The target is the bacterial thiamine biosynthesis protein ThiS.

Target sequence: MKVVVNGQERKIDRSSTGLDLLRVLELDPRTVVVELNKEIVRRTALSETRLRDGDRIEIVHFVGGG

Starting binder sequence: GLSNLSKLTIKLGLTLNGKTITVTLTRVDGEEGPDPNEVYKEAFAIFTRALPFLVEDGEITKSEAKKLKDEMARKVKEAEEAQ

This is the structural model for those sequences.
Amino acid sequence: MKVVVNGQERKIDRSSTGLDLLRVLELDPRTVVVELNKEIVRRTALSETRLRDGDRIEIVHFVGGG
Amino acid sequence: GLSNLSKLTIKLGLTLNGKTITVTLTRVDGEEGPDPNEVYKEAFAIFTRALPFLVEDGEITKSEAKKLKDEMARKVKEAEEAQ
């Protein structure tokens, strides 16, 4: 299926979750904010949030130092 | 190929309790490339909407969320005026 991530179309496996997408992108869920179709997906909900064809996803990275 | 796609990476450096936090949004846009001002605004809007959830999840405190929101708004405005 196809989704739009940060403005770029990307093919992902059917039944992918938000967490699966982050794994494919090699991103740590603790360092990102995910917005799905204009709604924030909480980090704890990523594994339960199934993506659908045509979903629009914005990923914002935030990284803190010690 | 990839010659007609433009990428813009926006990095916002914020200071929180002696720590530096970098907020990064990468945006791909069509023929002309992303408008930097629109990308700054989008990053601000997304992160601001996420702040209450970051507080609930224990990633930051309410005070930290307020500081980050204020700092980010200031930096977005400065970026619009600087260039």

Every structure and outcome here comes from a computer prediction, and none has been measured in an experiment.

## Design 1

We begin with four changes to the binder: Val23 to Ile and Thr24 to Glu on strand 2, and Arg49 to Tyr and Phe53 to Asp on helix 1. The design ranks far worse than the start, which remains the running best. It cannot be placed reliably on the target, so we have only the old contacts to consult. Tyrosine cannot replace Arg49's salt bridge to target Glu35, but that is just one possible cause.

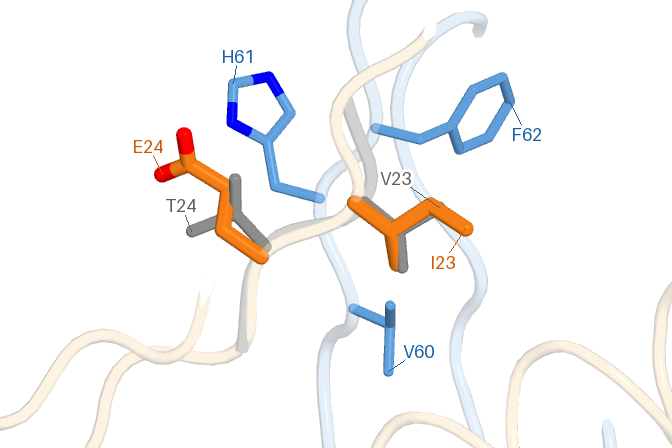
Thr24 to Glu and Val23 to Ile, with old side chains in gray, new ones in orange, and target Val60, His61 and Phe62 in blue. Here and below, any dashes link polar atoms that lie close in one sampled model; the description keeps to bonds found in a majority of the models.

## Design 2

Next come Ile21 to Leu on strand 2 and Phe47 to Met on helix 1. Predicted binding is improved, and both carry forward. Leu21 rests against target Phe62, which isoleucine only grazed, while Met47 keeps that ring and trades target Val33 for Val60. Binder Val23, Ile60 and Leu68 also close around Phe62, though Leu25 loses target Val60. Better burial of the ring may explain the gain.

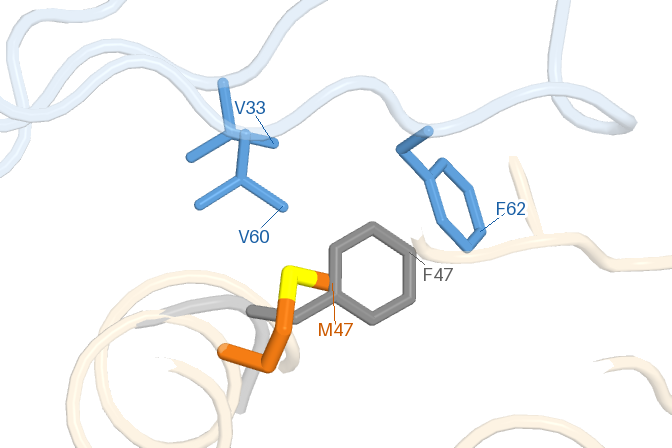
Phe47 to Met, with target Val33, Val60 and Phe62.

## Design 3

Now take Leu12 to Ile on strand 1 and Phe53 to Asn on helix 1. This ranks better and becomes the running best. Position 12 has no lasting contact with the target either way. The small, polar Asn53 stays against target Arg42 but gives up Ile40, so the contacts offer no clear explanation.

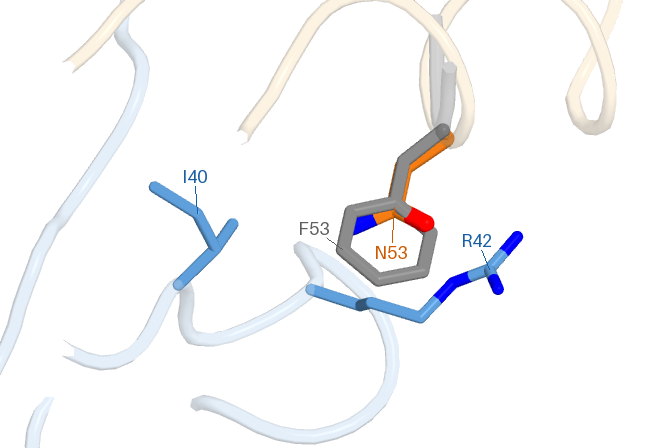
Phe53 to Asn, beside target Ile40 and Arg42.

## Design 4

A single change on helix 1, Glu42 to Asp, improves predicted binding and is kept. The glutamate sat close to target Glu58, negative against negative. Aspartate carries the same charge on a shorter side chain and makes no persistent target contact, so the likely benefit is less repulsion. Notice that removing a contact can help.

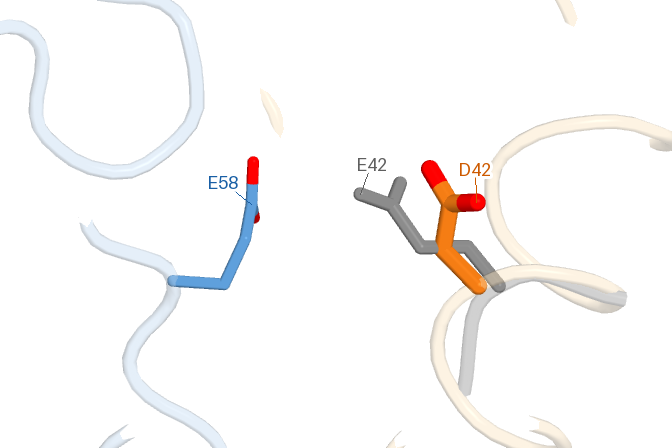
Glu42 to Asp, with target Glu58.

## Design 5

With Lys7 to Arg on strand 1 and Thr24 to Ser on strand 2, the design ranks worse, and we keep the running best. Arg7 brushes target Gln8, where lysine had no stable contact, and Ser24 preserves the backbone hydrogen bond to target His61. Elsewhere, binder Ile60 comes off target Phe62. That might matter, but we cannot pin it on either change.

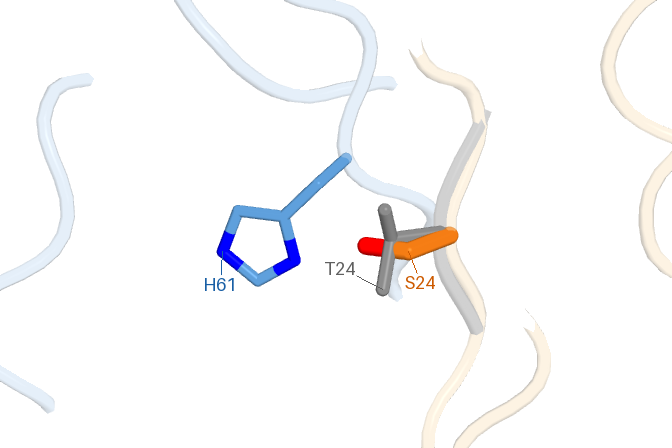
Thr24 to Ser, beside target His61.

## Design 6

Here we have Leu54 to Met on helix 1 and Glu80 to Val on helix 2. The pair ranks better and joins the running best. Methionine lies against target Phe62 as leucine did, and neither residue at 80 engages the target. Binder Arg49 gains a hydrogen bond to the backbone of target Lys38. Perhaps that outweighs the packing lost as binder Ala50 leaves target Ile40, and binder Ile60 and Leu68 leave Phe62.

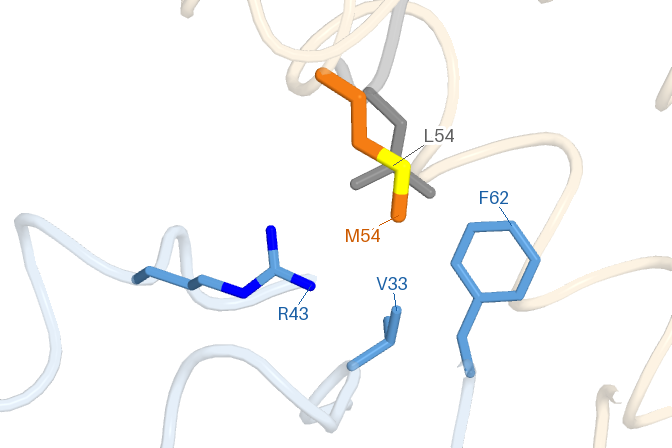
Leu54 to Met, with target Val33, Arg43 and Phe62.

## Design 7

Thr24 to Ser returns, this time alone. Predicted binding is essentially unchanged, so threonine stays. The bond to target His61 runs backbone to backbone and survives the loss of threonine's methyl group. This points toward Arg7 as the trouble in design 5, although the surrounding binder has changed since then.

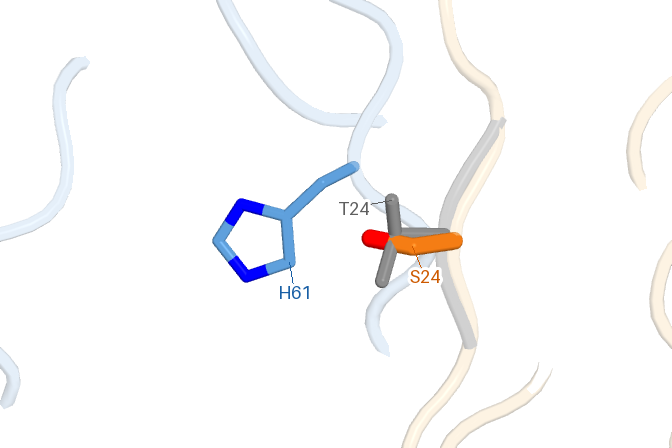
Thr24 to Ser, shown with target His61.

## Design 8

What about Leu21 to Pro on strand 2? Predicted binding is sharply reduced, and the change is dropped. Leucine sat against target Phe62, whereas the proline version finds no dependable binding position. Proline lacks a backbone amide hydrogen and restricts the chain's shape, so it plausibly distorts the pairing strand as well as removing leucine's packing.

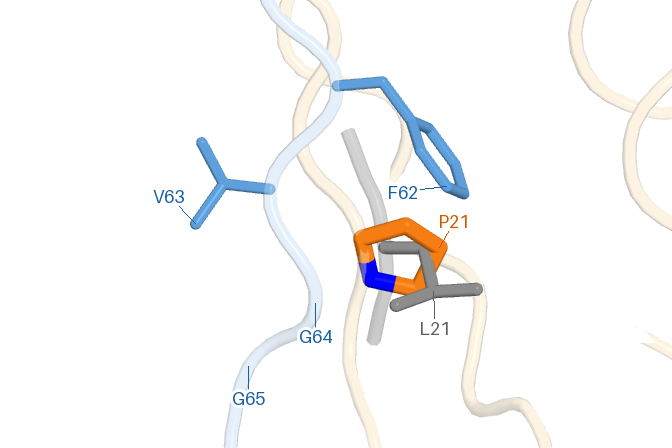
Leu21 to Pro, with target Phe62, Val63, Gly64 and Gly65.

## Design 9

This design combines Val28 to Ser on strand 2, Ile46 to Val and Asp57 to Phe on helix 1, and Leu68 to Gly on helix 2. It ranks far worse and is set aside. Ser28 loses the backbone bond to target Asn6 and the contact with Gln8. Val46 keeps target Glu58 but no longer reaches Glu35 or Val60. Phe57 exchanges a salt bridge with target Arg42 for packing against Arg43 and Phe62, and Gly68 loses a faint contact with Phe62.

The strand pairing also slips: binder Thr20 and Thr22 now bond to target Val63 and His61 instead of Gly65 and Val63. Several lost anchors may together allow that shift.

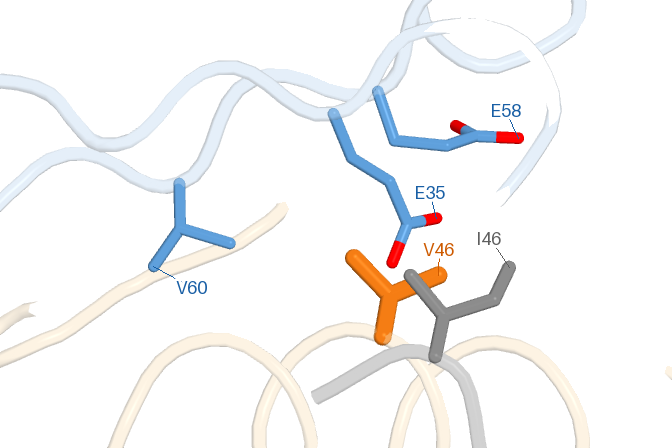
Ile46 to Val, with the old binder laid onto the new pose and target Glu35, Glu58 and Val60 drawn.

## Design 10

On helix 1 we now have Met47 to Phe and Arg49 to Tyr. Predicted binding is greatly reduced, and the running best stands. Phe47 holds target Phe62 but loses Val33 and Val60. Tyr49 still leans on target Ile40, without arginine's salt bridge to Glu35 or its hydrogen bond to Lys38. Those polar links are a plausible cost, though the two changes are not separated here.

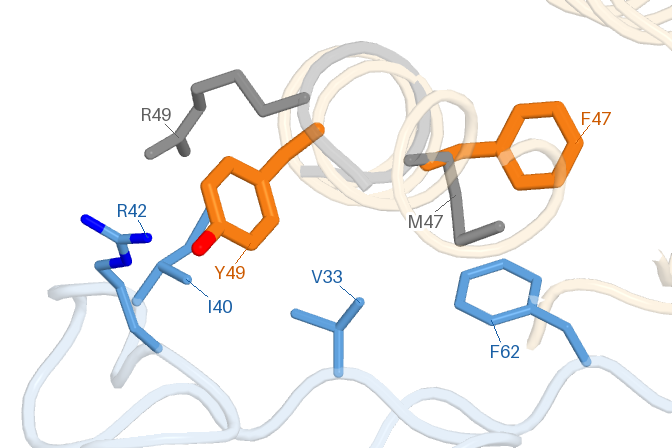
Arg49 to Tyr and Met47 to Phe, with the old binder laid onto the new pose, and target Val33, Ile40, Arg42 and Phe62.

## Design 11

Thr22 to Leu and Thr26 to Leu, both on strand 2, rank far worse and are discarded. The threonines used their backbones to hydrogen bond with target Val63 and Asn6, respectively, and the new complex is too uncertain to read. Why would side chains matter to backbone bonds? Threonine branches near the backbone and favors an extended chain, so it may help hold the strand's shape.

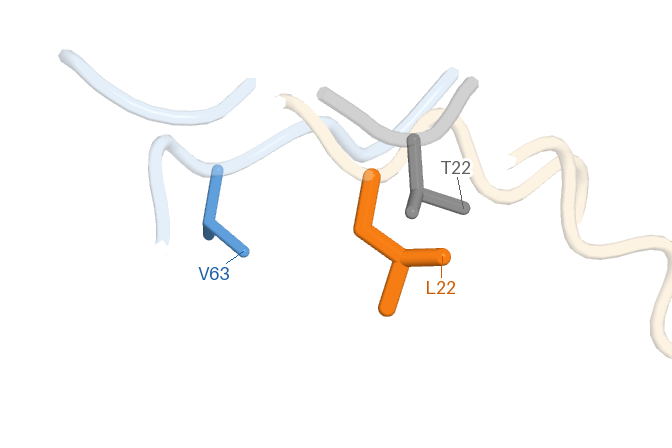
Thr22 to Leu, with target Val63.

## Design 12

Thr20 to Pro on strand 2 comes with Met47 to Phe on helix 1. The result ranks better, so both carry forward. Pro20 retains the backbone bond to target Gly65 and adds packing against it. Phe47 again touches only target Phe62, while binder Leu21 gains target Val63 and binder Val23 loses Phe62.

Proline can still accept a hydrogen bond, which may be why it fits here. And since Phe47 is tolerated, Tyr49 becomes the likelier culprit in design 10.

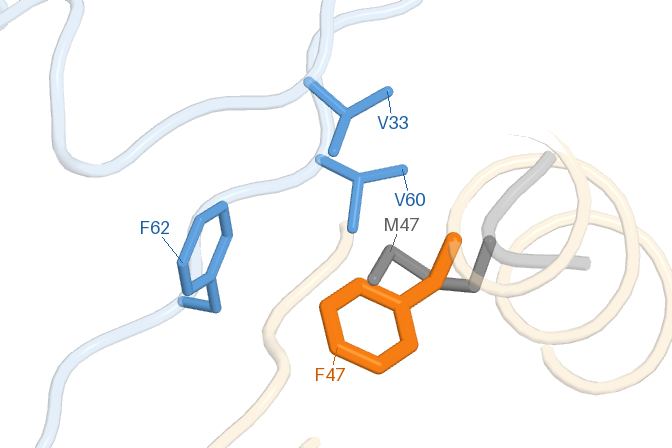
Met47 to Phe, with target Val33, Val60 and Phe62.

## Design 13

Four changes arrive together: Thr24 to Ser on strand 2, Ala45 to Ser and Ala50 to Gly on helix 1, and Glu59 to Asp in a loop. Predicted binding is improved, and all are kept. Ser24 maintains its bond to target His61, position 45 stays off the interface, and Gly50 only skims target Val33, where alanine packed, and Ile40. Asp59 preserves the salt bridge to target Arg43, which binder Asp57 now joins. That added charge pairing could account for the gain.

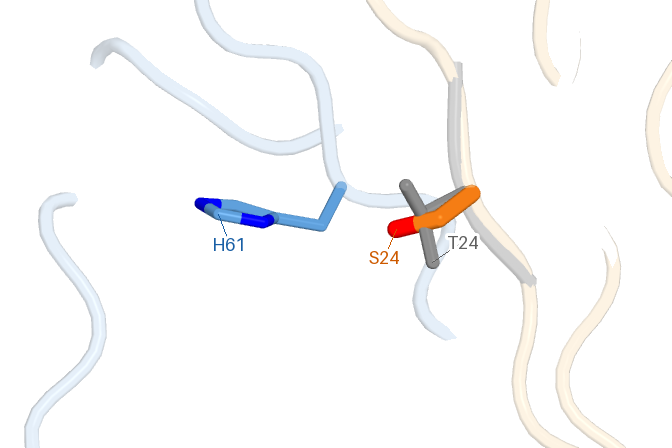
Thr24 to Ser, next to target His61.

## Design 14

Now consider Asn53 to Phe on helix 1 and Asp59 to His in the loop. The design ranks about the same, and neither is adopted. Phe53 adds target Ile40 to its contact with Arg42, while His59 gives up the salt bridge and scarcely reaches target Arg43. A gain and a loss may cancel, or both may matter little.

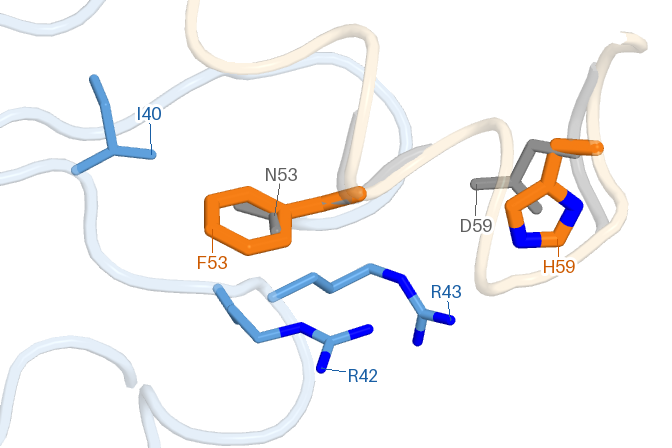
Asn53 to Phe and Asp59 to His, with target Ile40, Arg42 and Arg43.

## Design 15

Leu21 to His on strand 2 is joined by Ile46 to Asn, Phe47 to Ile and Arg49 to Lys on helix 1. This ranks far worse, leaving the running best in place. No trustworthy arrangement of the complex emerges. Leu21 covered target Phe62 and Val63, and Ile46 spanned target Val33, Glu35, Glu58 and Val60. Polar replacements probably suit this largely hydrophobic surface poorly, though any of the four could contribute.

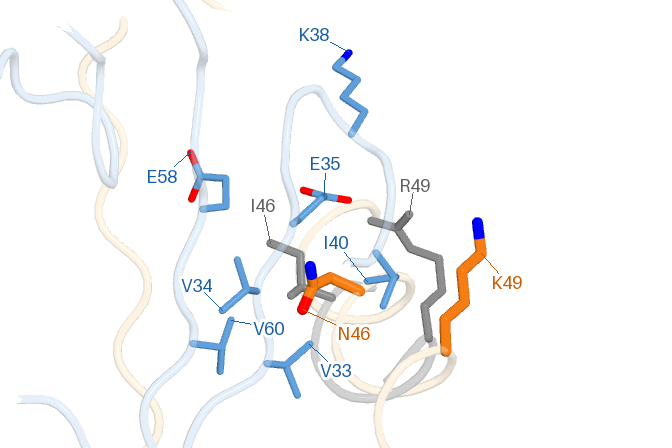
Ile46 to Asn and Arg49 to Lys, with target Val33, Val34, Glu35, Lys38, Ile40, Glu58 and Val60.

## Design 16

On its own, Phe47 to Ile reduces predicted binding, so phenylalanine stays. Isoleucine actually touches more of the target, adding Val33 and Val60 to Phe62. Binder Val23 regains Phe62, while Leu21 loses target Val63. Touching more residues need not mean a better fit, and a flat ring may simply meet Phe62 better than a branched chain does.

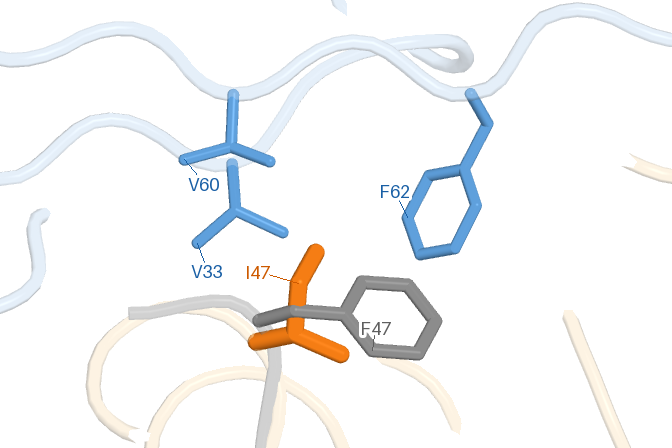
Phe47 to Ile, with target Val33, Val60 and Phe62.

## Design 17

With Ser24 to Glu on strand 2 and Phe47 to Leu on helix 1, predicted binding is strongly reduced, and neither is kept. Glu24 retains the backbone bond to target His61 and now lies against Val63, which binder Leu21 loses. Leu47 still meets target Phe62. A charge beside a hydrophobic residue could be costly, as could losing the aromatic ring.

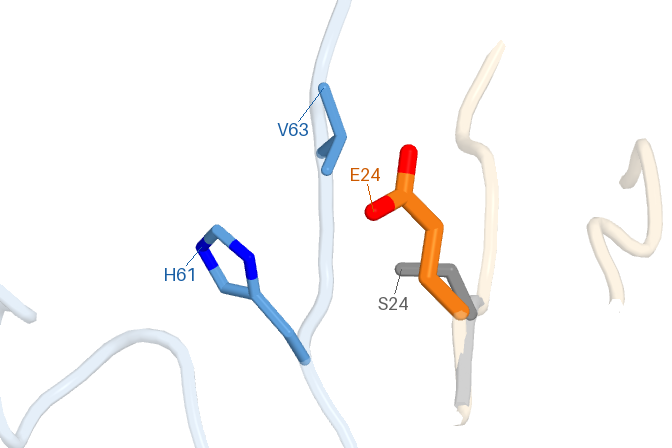
Ser24 to Glu, with target His61 and Val63.

## What the predictions favor

The overall best is design 13, which ranks far better than the start.

Final binder sequence: GLSNLSKLTIKIGLTLNGKPLTVSLTRVDGEEGPDPNEVYKDAFSIFTRGLPNMVEDGDITKSEAKKLKDEMARKVKEAVEAQ

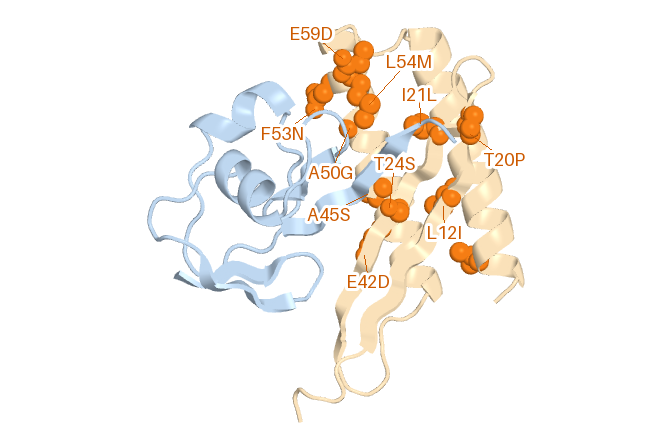
The whole final complex, with the target in pale blue, the binder in pale orange, and side chains that differ from the start as orange spheres.

First, the predictions favor a binder strand whose backbone at positions 20, 22 and 24 pairs with target Gly65, Val63 and His61, and at 26 and 28 with Asn6. Threonine appears to suit 22 and 26, and either serine or threonine serves at 24. Proline is accepted at 20 but strongly disfavored at 21.

Second, they favor hydrophobic cover for target Phe62 from binder Leu21, Phe47 and Met54, with binder Leu25 and Ile46 over target Val60. At 47, phenylalanine outranks isoleucine.

Third, they favor matched charges: binder Arg49 against target Glu35, acidic residues at 56, 57 and perhaps 59 facing target Arg42 and Arg43, and the shorter aspartate at 42, clear of target Glu58.

They also caution against binder Glu24, Tyr49, leucines at 22 and 26, and polar residues at 21 and 46, although each of those appears only alongside other changes.